Fitting a nanobody to a heavy metal transport protein

How does a binder grip a surface where an exposed tryptophan and a leucine sit among charged side chains and bare backbone? The greasy groups favor cover, while the polar ones need new hydrogen bonds when they lose water. That is the problem at this site on a heavy metal transport/detoxification protein from Aquificaceae, where a helix runs through a loop into a strand.

Target sequence: MREIRLKVEGMTCQHCVQRVRTALLQVEGVSWVDVNLEEGTVTVKVEDNVPLESLREAIESYNYRVAGEV

Starting nanobody: QVQLVESGGGLVQAGGSLRLSCAASGSTDTIISEGWYRQAPGKERELVAAINFLRSSTYYADSVKGRFTISRDNAKNTVYLQMNSLKPEDTAVYYCAAQAADAFDPYWGQGTQVTVSS

Computed backbone of the complex, before any changes:
């Protein structure tokens, strides 16, 4: 189990938060998702074997951009 | 909307066990993940365990791994936290929280006190 914090660009509203959280919770191995809209960060509790690419693909499928791990 | 009610807290000696319950009511079909947070006096609230309803994945904080087990009874809309081998450091108010598809903020319960005496 690990915690991954991502900087995500393009999240501008509360519906963005709900969309990102739901998309990430559909990724196998994800258990909890915290979104900080003010900082533009997403914190994910996830199994160690889940690649960062799986998280990035879930987020970017909604036209947000993962700028990096922070 | 969703209401969460915790129960099962109390006083226990070190090495003992407790089982916490989080009963959900209202629009429970919107819940996609539930977690247990704890907050000890003078400390920040921390996520202790979580369960993802969509994929059945679970999370445990390192401090409780191997001692605590989160589980779900779908028929009762209830999530449990089985706490074994309790230590004085586990003393805190335990809060259940739910992430729902239709809400910005998590839903929170009122909290239940767990006190572990040495």
């Amino acid at each position: 189990m690990r915690e991954i914090r991502l900087k995500v660009e393009g999240m501008t509203c509360q519906h963005c938060v709900q969309r990102v959280r739901t998309a990430l919770l559909q990724v196998e191995g994800v258990s909890w998702v915290d979104v900080n809209l003010e900082e533009g960060t997403v914190t994910v509790k996830v199994e160690d074997n889940v690649p960062l690419e799986s998280l990035r693909e879930a987020i970017e499928s909604y036209n947000y951009r993962v700028a990096g791990e922070v | 909307q969703v209401q969460l009610v915790e129960s099962g807290g109390g006083l226990v000696q070190a090495g003992g066990s407790l089982r916490l319950s989080c009963a959900a009511s209202g629009s429970t079909d919107t819940i996609i993940s539930e977690g247990w947070y704890r907050q000890a006096p003078g400390k920040e609230r921390e996520l202790v365990a979580a369960i993802n309803f969509l994929r059945s994945s679970t999370y445990y904080a390192d401090s409780v791994k191997g001692r605590f087990t989160i589980s779900r009874d779908n028929a009762k809309n209830t999530v449990y936290l089985q706490m074994n081998s309790l230590k004085p450091e586990d003393t805190a108010v335990y809060y259940c929280a739910a992430q729902a598809a239709d809400a910005f903020d998590p839903y929170w319960g009122q909290g239940t006190q767990v006190t572990v005496s040495s």

All structures and effects on binding here are computed predictions, with nothing measured. Numbering runs sequentially along each chain, without an antibody scheme. Each variant is compared with the parent sequence, the best design so far.

In the starting model, nanobody residues including Y37, L47 and A50 surround target W32. Of the three binding loops, CDR1 touches target T22 and L25, CDR2 follows the target from L25 to S31, and CDR3 meets the helix around target R21.

G35I+T58L ranks far lower than the starting sequence. In CDR1, I35 presses against target W32, which glycine hardly reaches, and binder Y37 loses its hydrogen bond and packing with that ring. In CDR2, position 58 gives up its backbone hydrogen bond to target S31. Crowding around the tryptophan is plausible, but either mutation could be responsible.

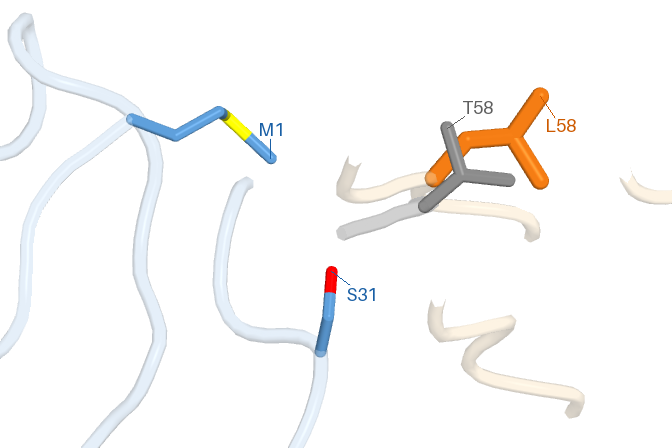
T58L beside target M1 and S31, with the old side chain gray, the new one orange and target residues blue. In every panel, a dashed line is a polar contact in that particular model; a bond that most other predictions lack is treated as absent in the text.

L54W leaves the ranking about where it was. This CDR2 leucine rests on target L25 and Q26, whereas tryptophan rests on T22 and Q26, apparently an even trade along the helix. The parent keeps leucine.

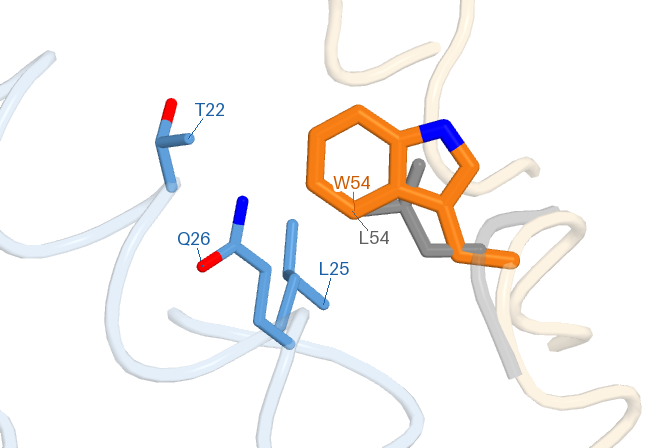
L54W with target T22, L25 and Q26.

Shortening a CDR1 acid with E34D ranks lower. Both side chains only graze target W32, so direct contact does not explain the drop. Neighboring I32 and S33 lose packing on target T22 and L25 respectively, which suggests that glutamate helps position the loop.

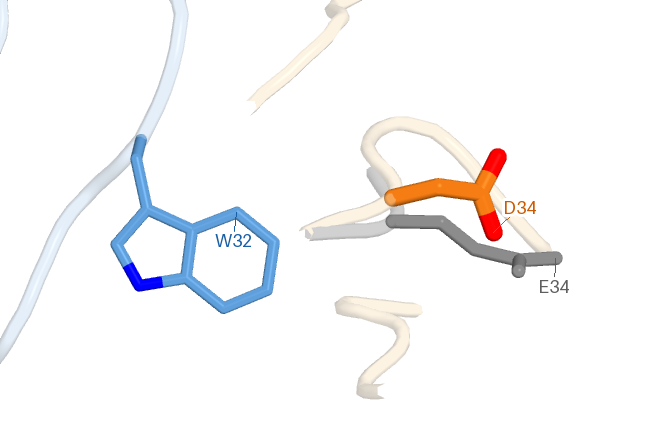
E34D near target W32.

N52D falls far below the parent. In CDR2, N52 hydrogen bonds to the backbone of target L25 and V30 and lies against L25 and S31. Aspartate retains only the S31 contact. It has a similar shape but cannot donate hydrogen bonds, so it probably strands a charge beside backbone carbonyls.

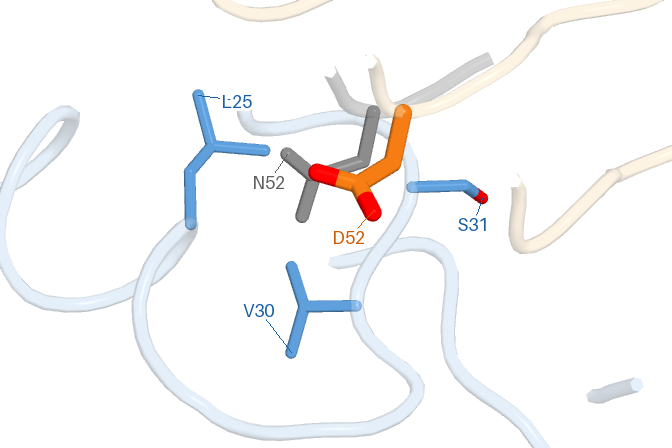
N52D with target L25, V30 and S31.

S33A+P106F ranks higher and becomes the parent sequence. In CDR1, alanine gives up serine's hydrogen bond to the target S31 backbone but still touches L25 and W32. In CDR3, proline has no steady partner, while phenylalanine reaches target R21, W32 and D34. The added aromatic cover is a likely benefit, though neither mutation is tested alone.

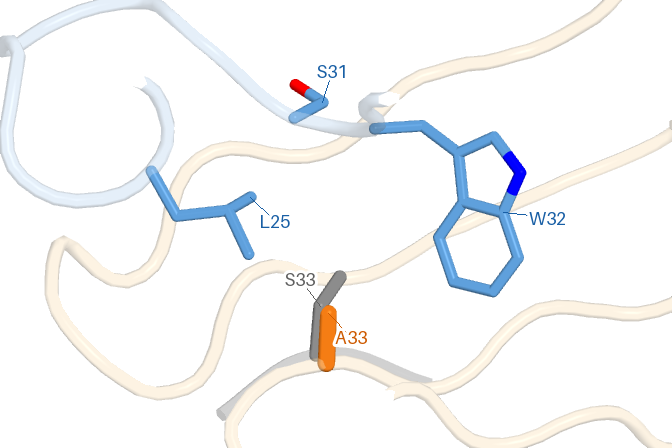
S33A with target L25, S31 and W32.

D102S+F104I ranks level with this new parent and is set aside. In CDR3, S102 forms a backbone hydrogen bond to target Q18, which aspartate only brushes. I104 exchanges phenylalanine's contact with target H15 for V17, keeping Q14, Q18 and the backbone bond to R21. A ring seems dispensable here.

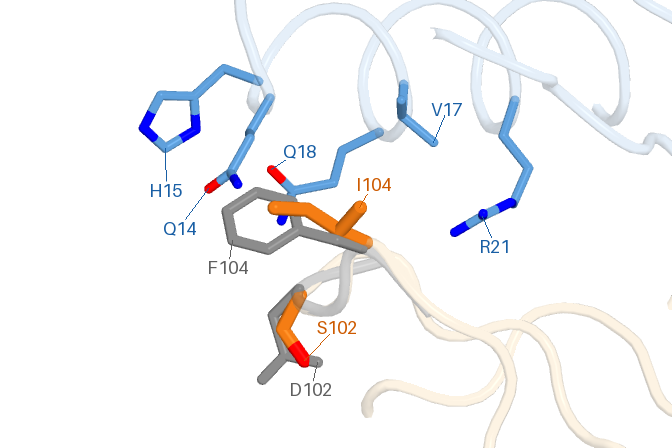
D102S+F104I with target Q14, H15, V17, Q18 and R21.

With F106Y, the ranking holds steady. The ring still covers target R21 and W32, and tyrosine adds hydrogen bonds to D34 and the V33 backbone. These may only repay the cost of taking a hydroxyl out of water, so phenylalanine stays.

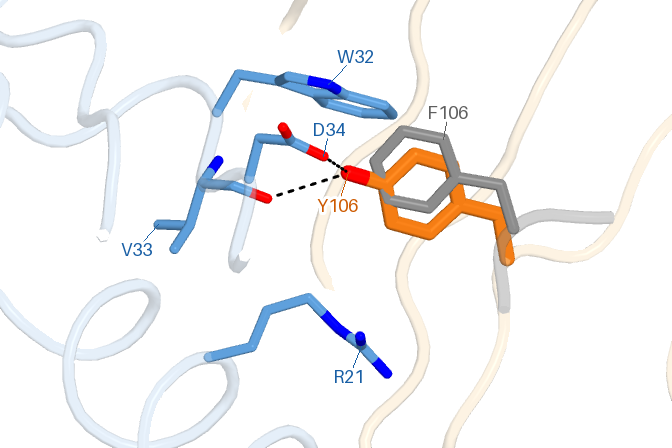
F106Y with target R21, W32, V33 and D34.

N52T ranks lower. Threonine touches target S31 but loses asparagine's bonds to the L25 and V30 backbone. Its hydroxyl can donate a hydrogen bond, yet the short, branched side chain apparently lacks the amide's reach.

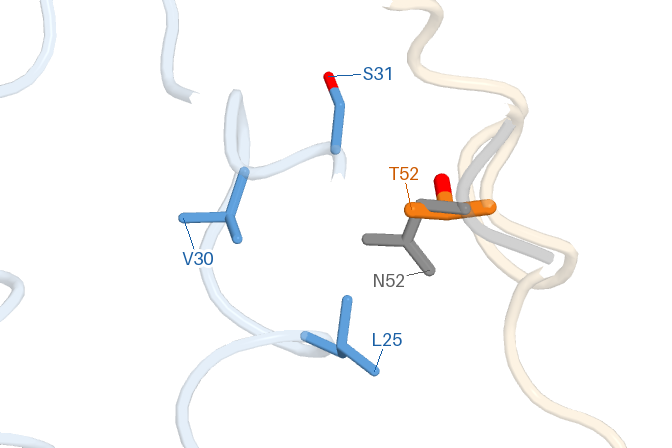
N52T with target L25, V30 and S31.

Y59W lifts the ranking and is carried forward. This CDR2 tyrosine lies against target M1 and K45. Tryptophan keeps both, extends to target V46 and hydrogen bonds to the R2 backbone. Its broader ring and NH donor seem well matched to these strands.

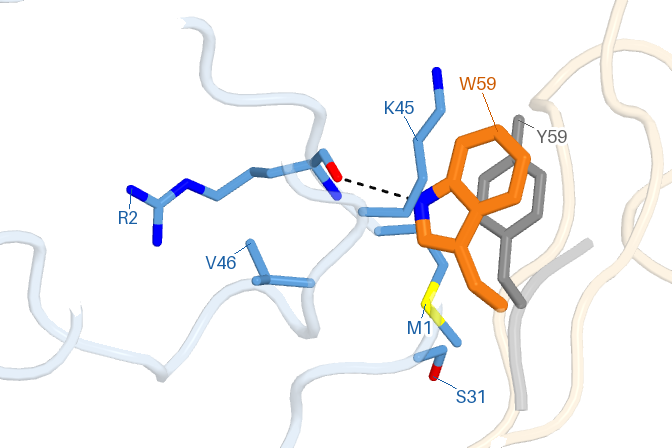
Y59W with target M1, R2, S31, K45 and V46.

A103S makes no appreciable difference to the ranking and is not kept. Either CDR3 residue bonds to target R21 through its own backbone, which probably leaves the added hydroxyl little to do.

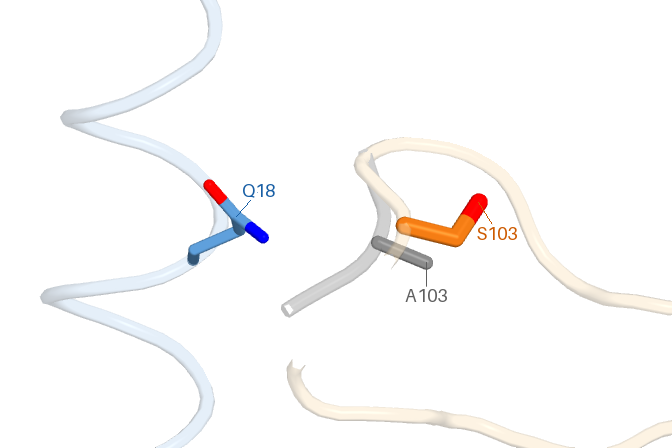
A103S near target Q18.

N52Y ranks far lower. Tyrosine still touches target L25 and S31, but asparagine's hydrogen bonds disappear, and binder A33 and L54 lose contact with target L25. New bonds from binder R55 and S57 to the target backbone evidently do not compensate. As with aspartate and threonine, the missing amide is the likely problem.

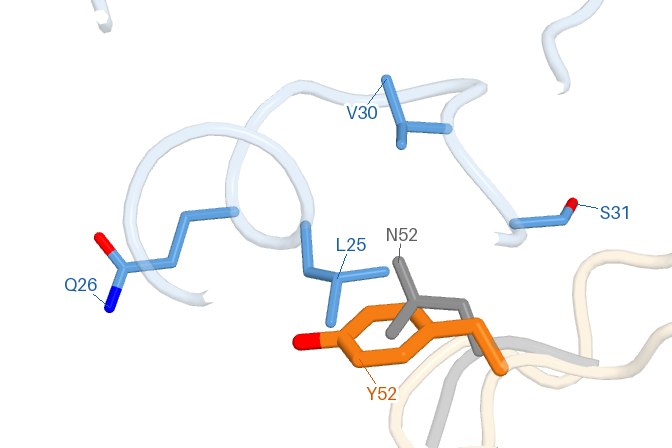
N52Y with target L25, Q26, V30 and S31.

S57L+F104I comes in below the parent. In CDR2, serine hydrogen bonds to the target G29 backbone and, through its own backbone, to S31. Leucine loses both bonds despite touching target M1, G29, V30, S31 and E47. I104 preserves phenylalanine's contacts and was tolerated in an earlier pair, so suspicion falls on S57L without proof.

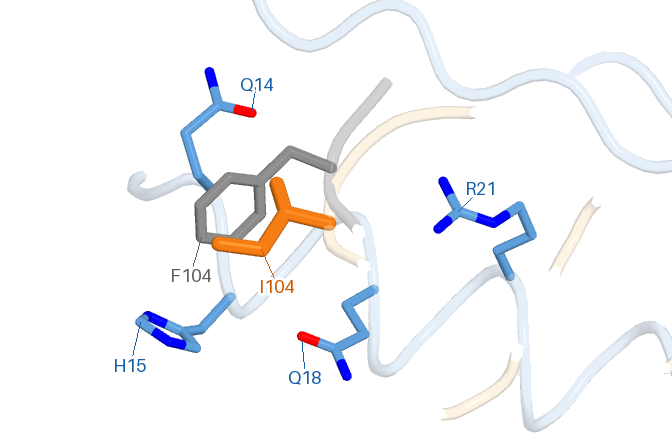
F104I with target Q14, H15, Q18 and R21.

I32E ranks higher and joins the parent sequence. In CDR1, isoleucine leans on target L25, while glutamate lies against T22 and hydrogen bonds to it. A carboxylate plausibly suits that threonine's hydroxyl better than a hydrocarbon does. Backbone bonds also appear from binder A100 to target R21 and from A101 to target Q18, although D102 loses its own to Q18.

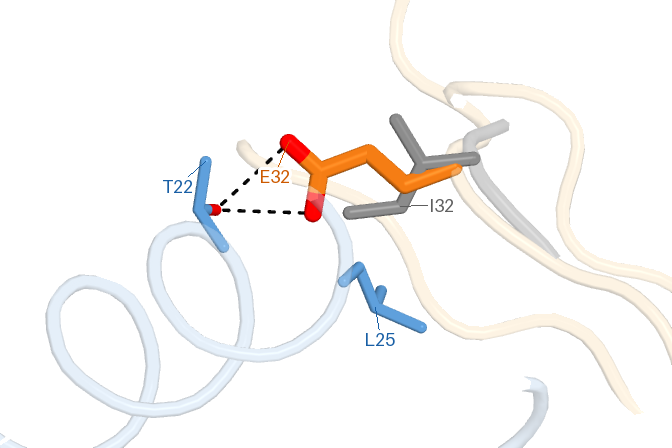
I32E with target T22 and L25.

S57I sends the ranking far lower. Isoleucine still touches target G29 but loses serine's hydrogen bonds to G29 and S31, and binder W59 loses its bond to target R2. Together with the leucine variant, this suggests that the target loop needs a small polar partner here.

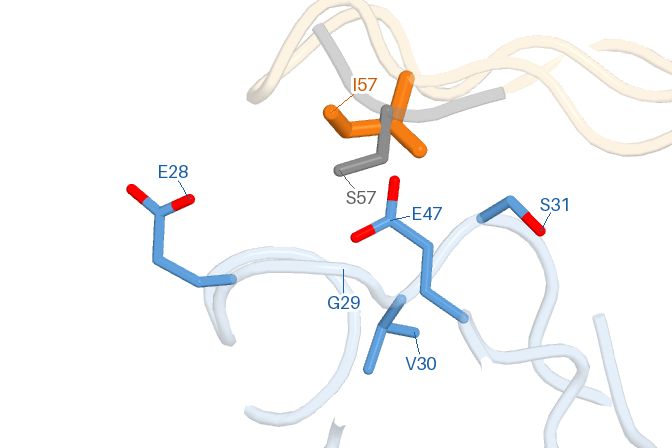
S57I with target E28, G29, V30, S31 and E47.

L54E+R55T ranks about even with the parent, which stays in place. In CDR2, E54 largely withdraws from leucine's partners, target L25 and Q26. T55 touches target E28 but lacks arginine's salt bridge to it and hydrogen bond to the Q26 backbone. Those contacts may be worth little, or new packing of binder E32 on target L25 may offset them.

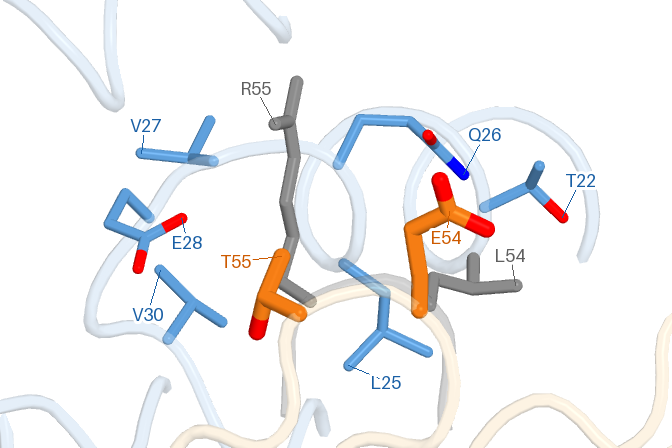
L54E+R55T with target T22, L25, Q26, V27, E28 and V30.

F106Y, tried on the current parent, again ranks about the same. Both rings cover target W32, and tyrosine replaces packing on D34 with a hydrogen bond. The shared ring appears to matter more than the hydroxyl, and F106 remains.

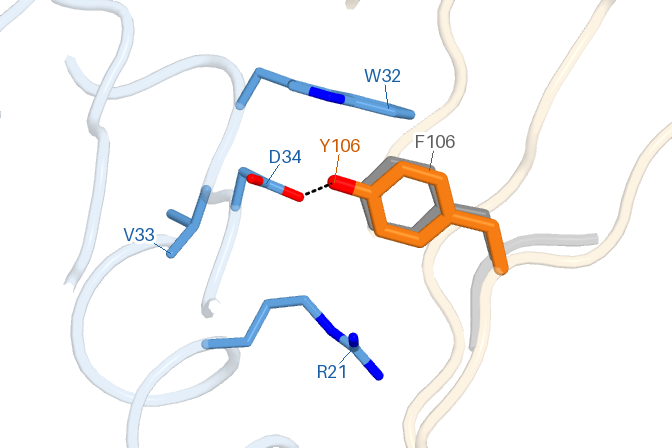
F106Y in this parent, with target R21, W32, V33 and D34.

The best design is I32E+S33A+Y59W+P106F. It ranks far higher than the starting nanobody, and its interface is predicted with confidence.

Final sequence: QVQLVESGGGLVQAGGSLRLSCAASGSTDTIEAEGWYRQAPGKERELVAAINFLRSSTWYADSVKGRFTISRDNAKNTVYLQMNSLKPEDTAVYYCAAQAADAFDFYWGQGTQVTVSS

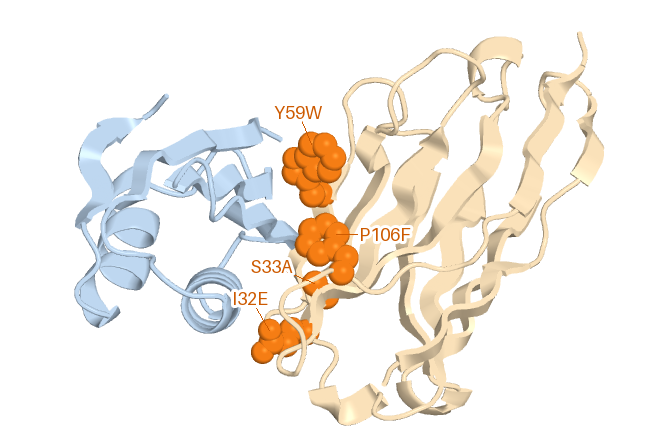
The final complex, with the target pale blue, the nanobody pale orange and the mutated side chains as orange spheres.

For this target, the predictions favor a binder that encloses W32 and satisfies the exposed backbone beside it. Binder A33, Y37, L47, A50, A97 and Q99 surround the tryptophan, joined by phenylalanine or tyrosine at 106. Asparagine at 52 and serine at 57 supply hydrogen bonds to the target backbone. Tryptophan is favored at 59, against the target's strands, and glutamate at 32, facing target T22.

Binder positions 54, 55 and 102 to 104 tolerate the substitutions tried, in CDR3 perhaps because so much bonding runs through the backbone. The predictions argue against replacing N52, putting a bulky hydrophobe at 57, shortening E34 or combining G35I with T58L. Along the target loop, they favor well-placed hydrogen bonds over extra hydrophobic contact.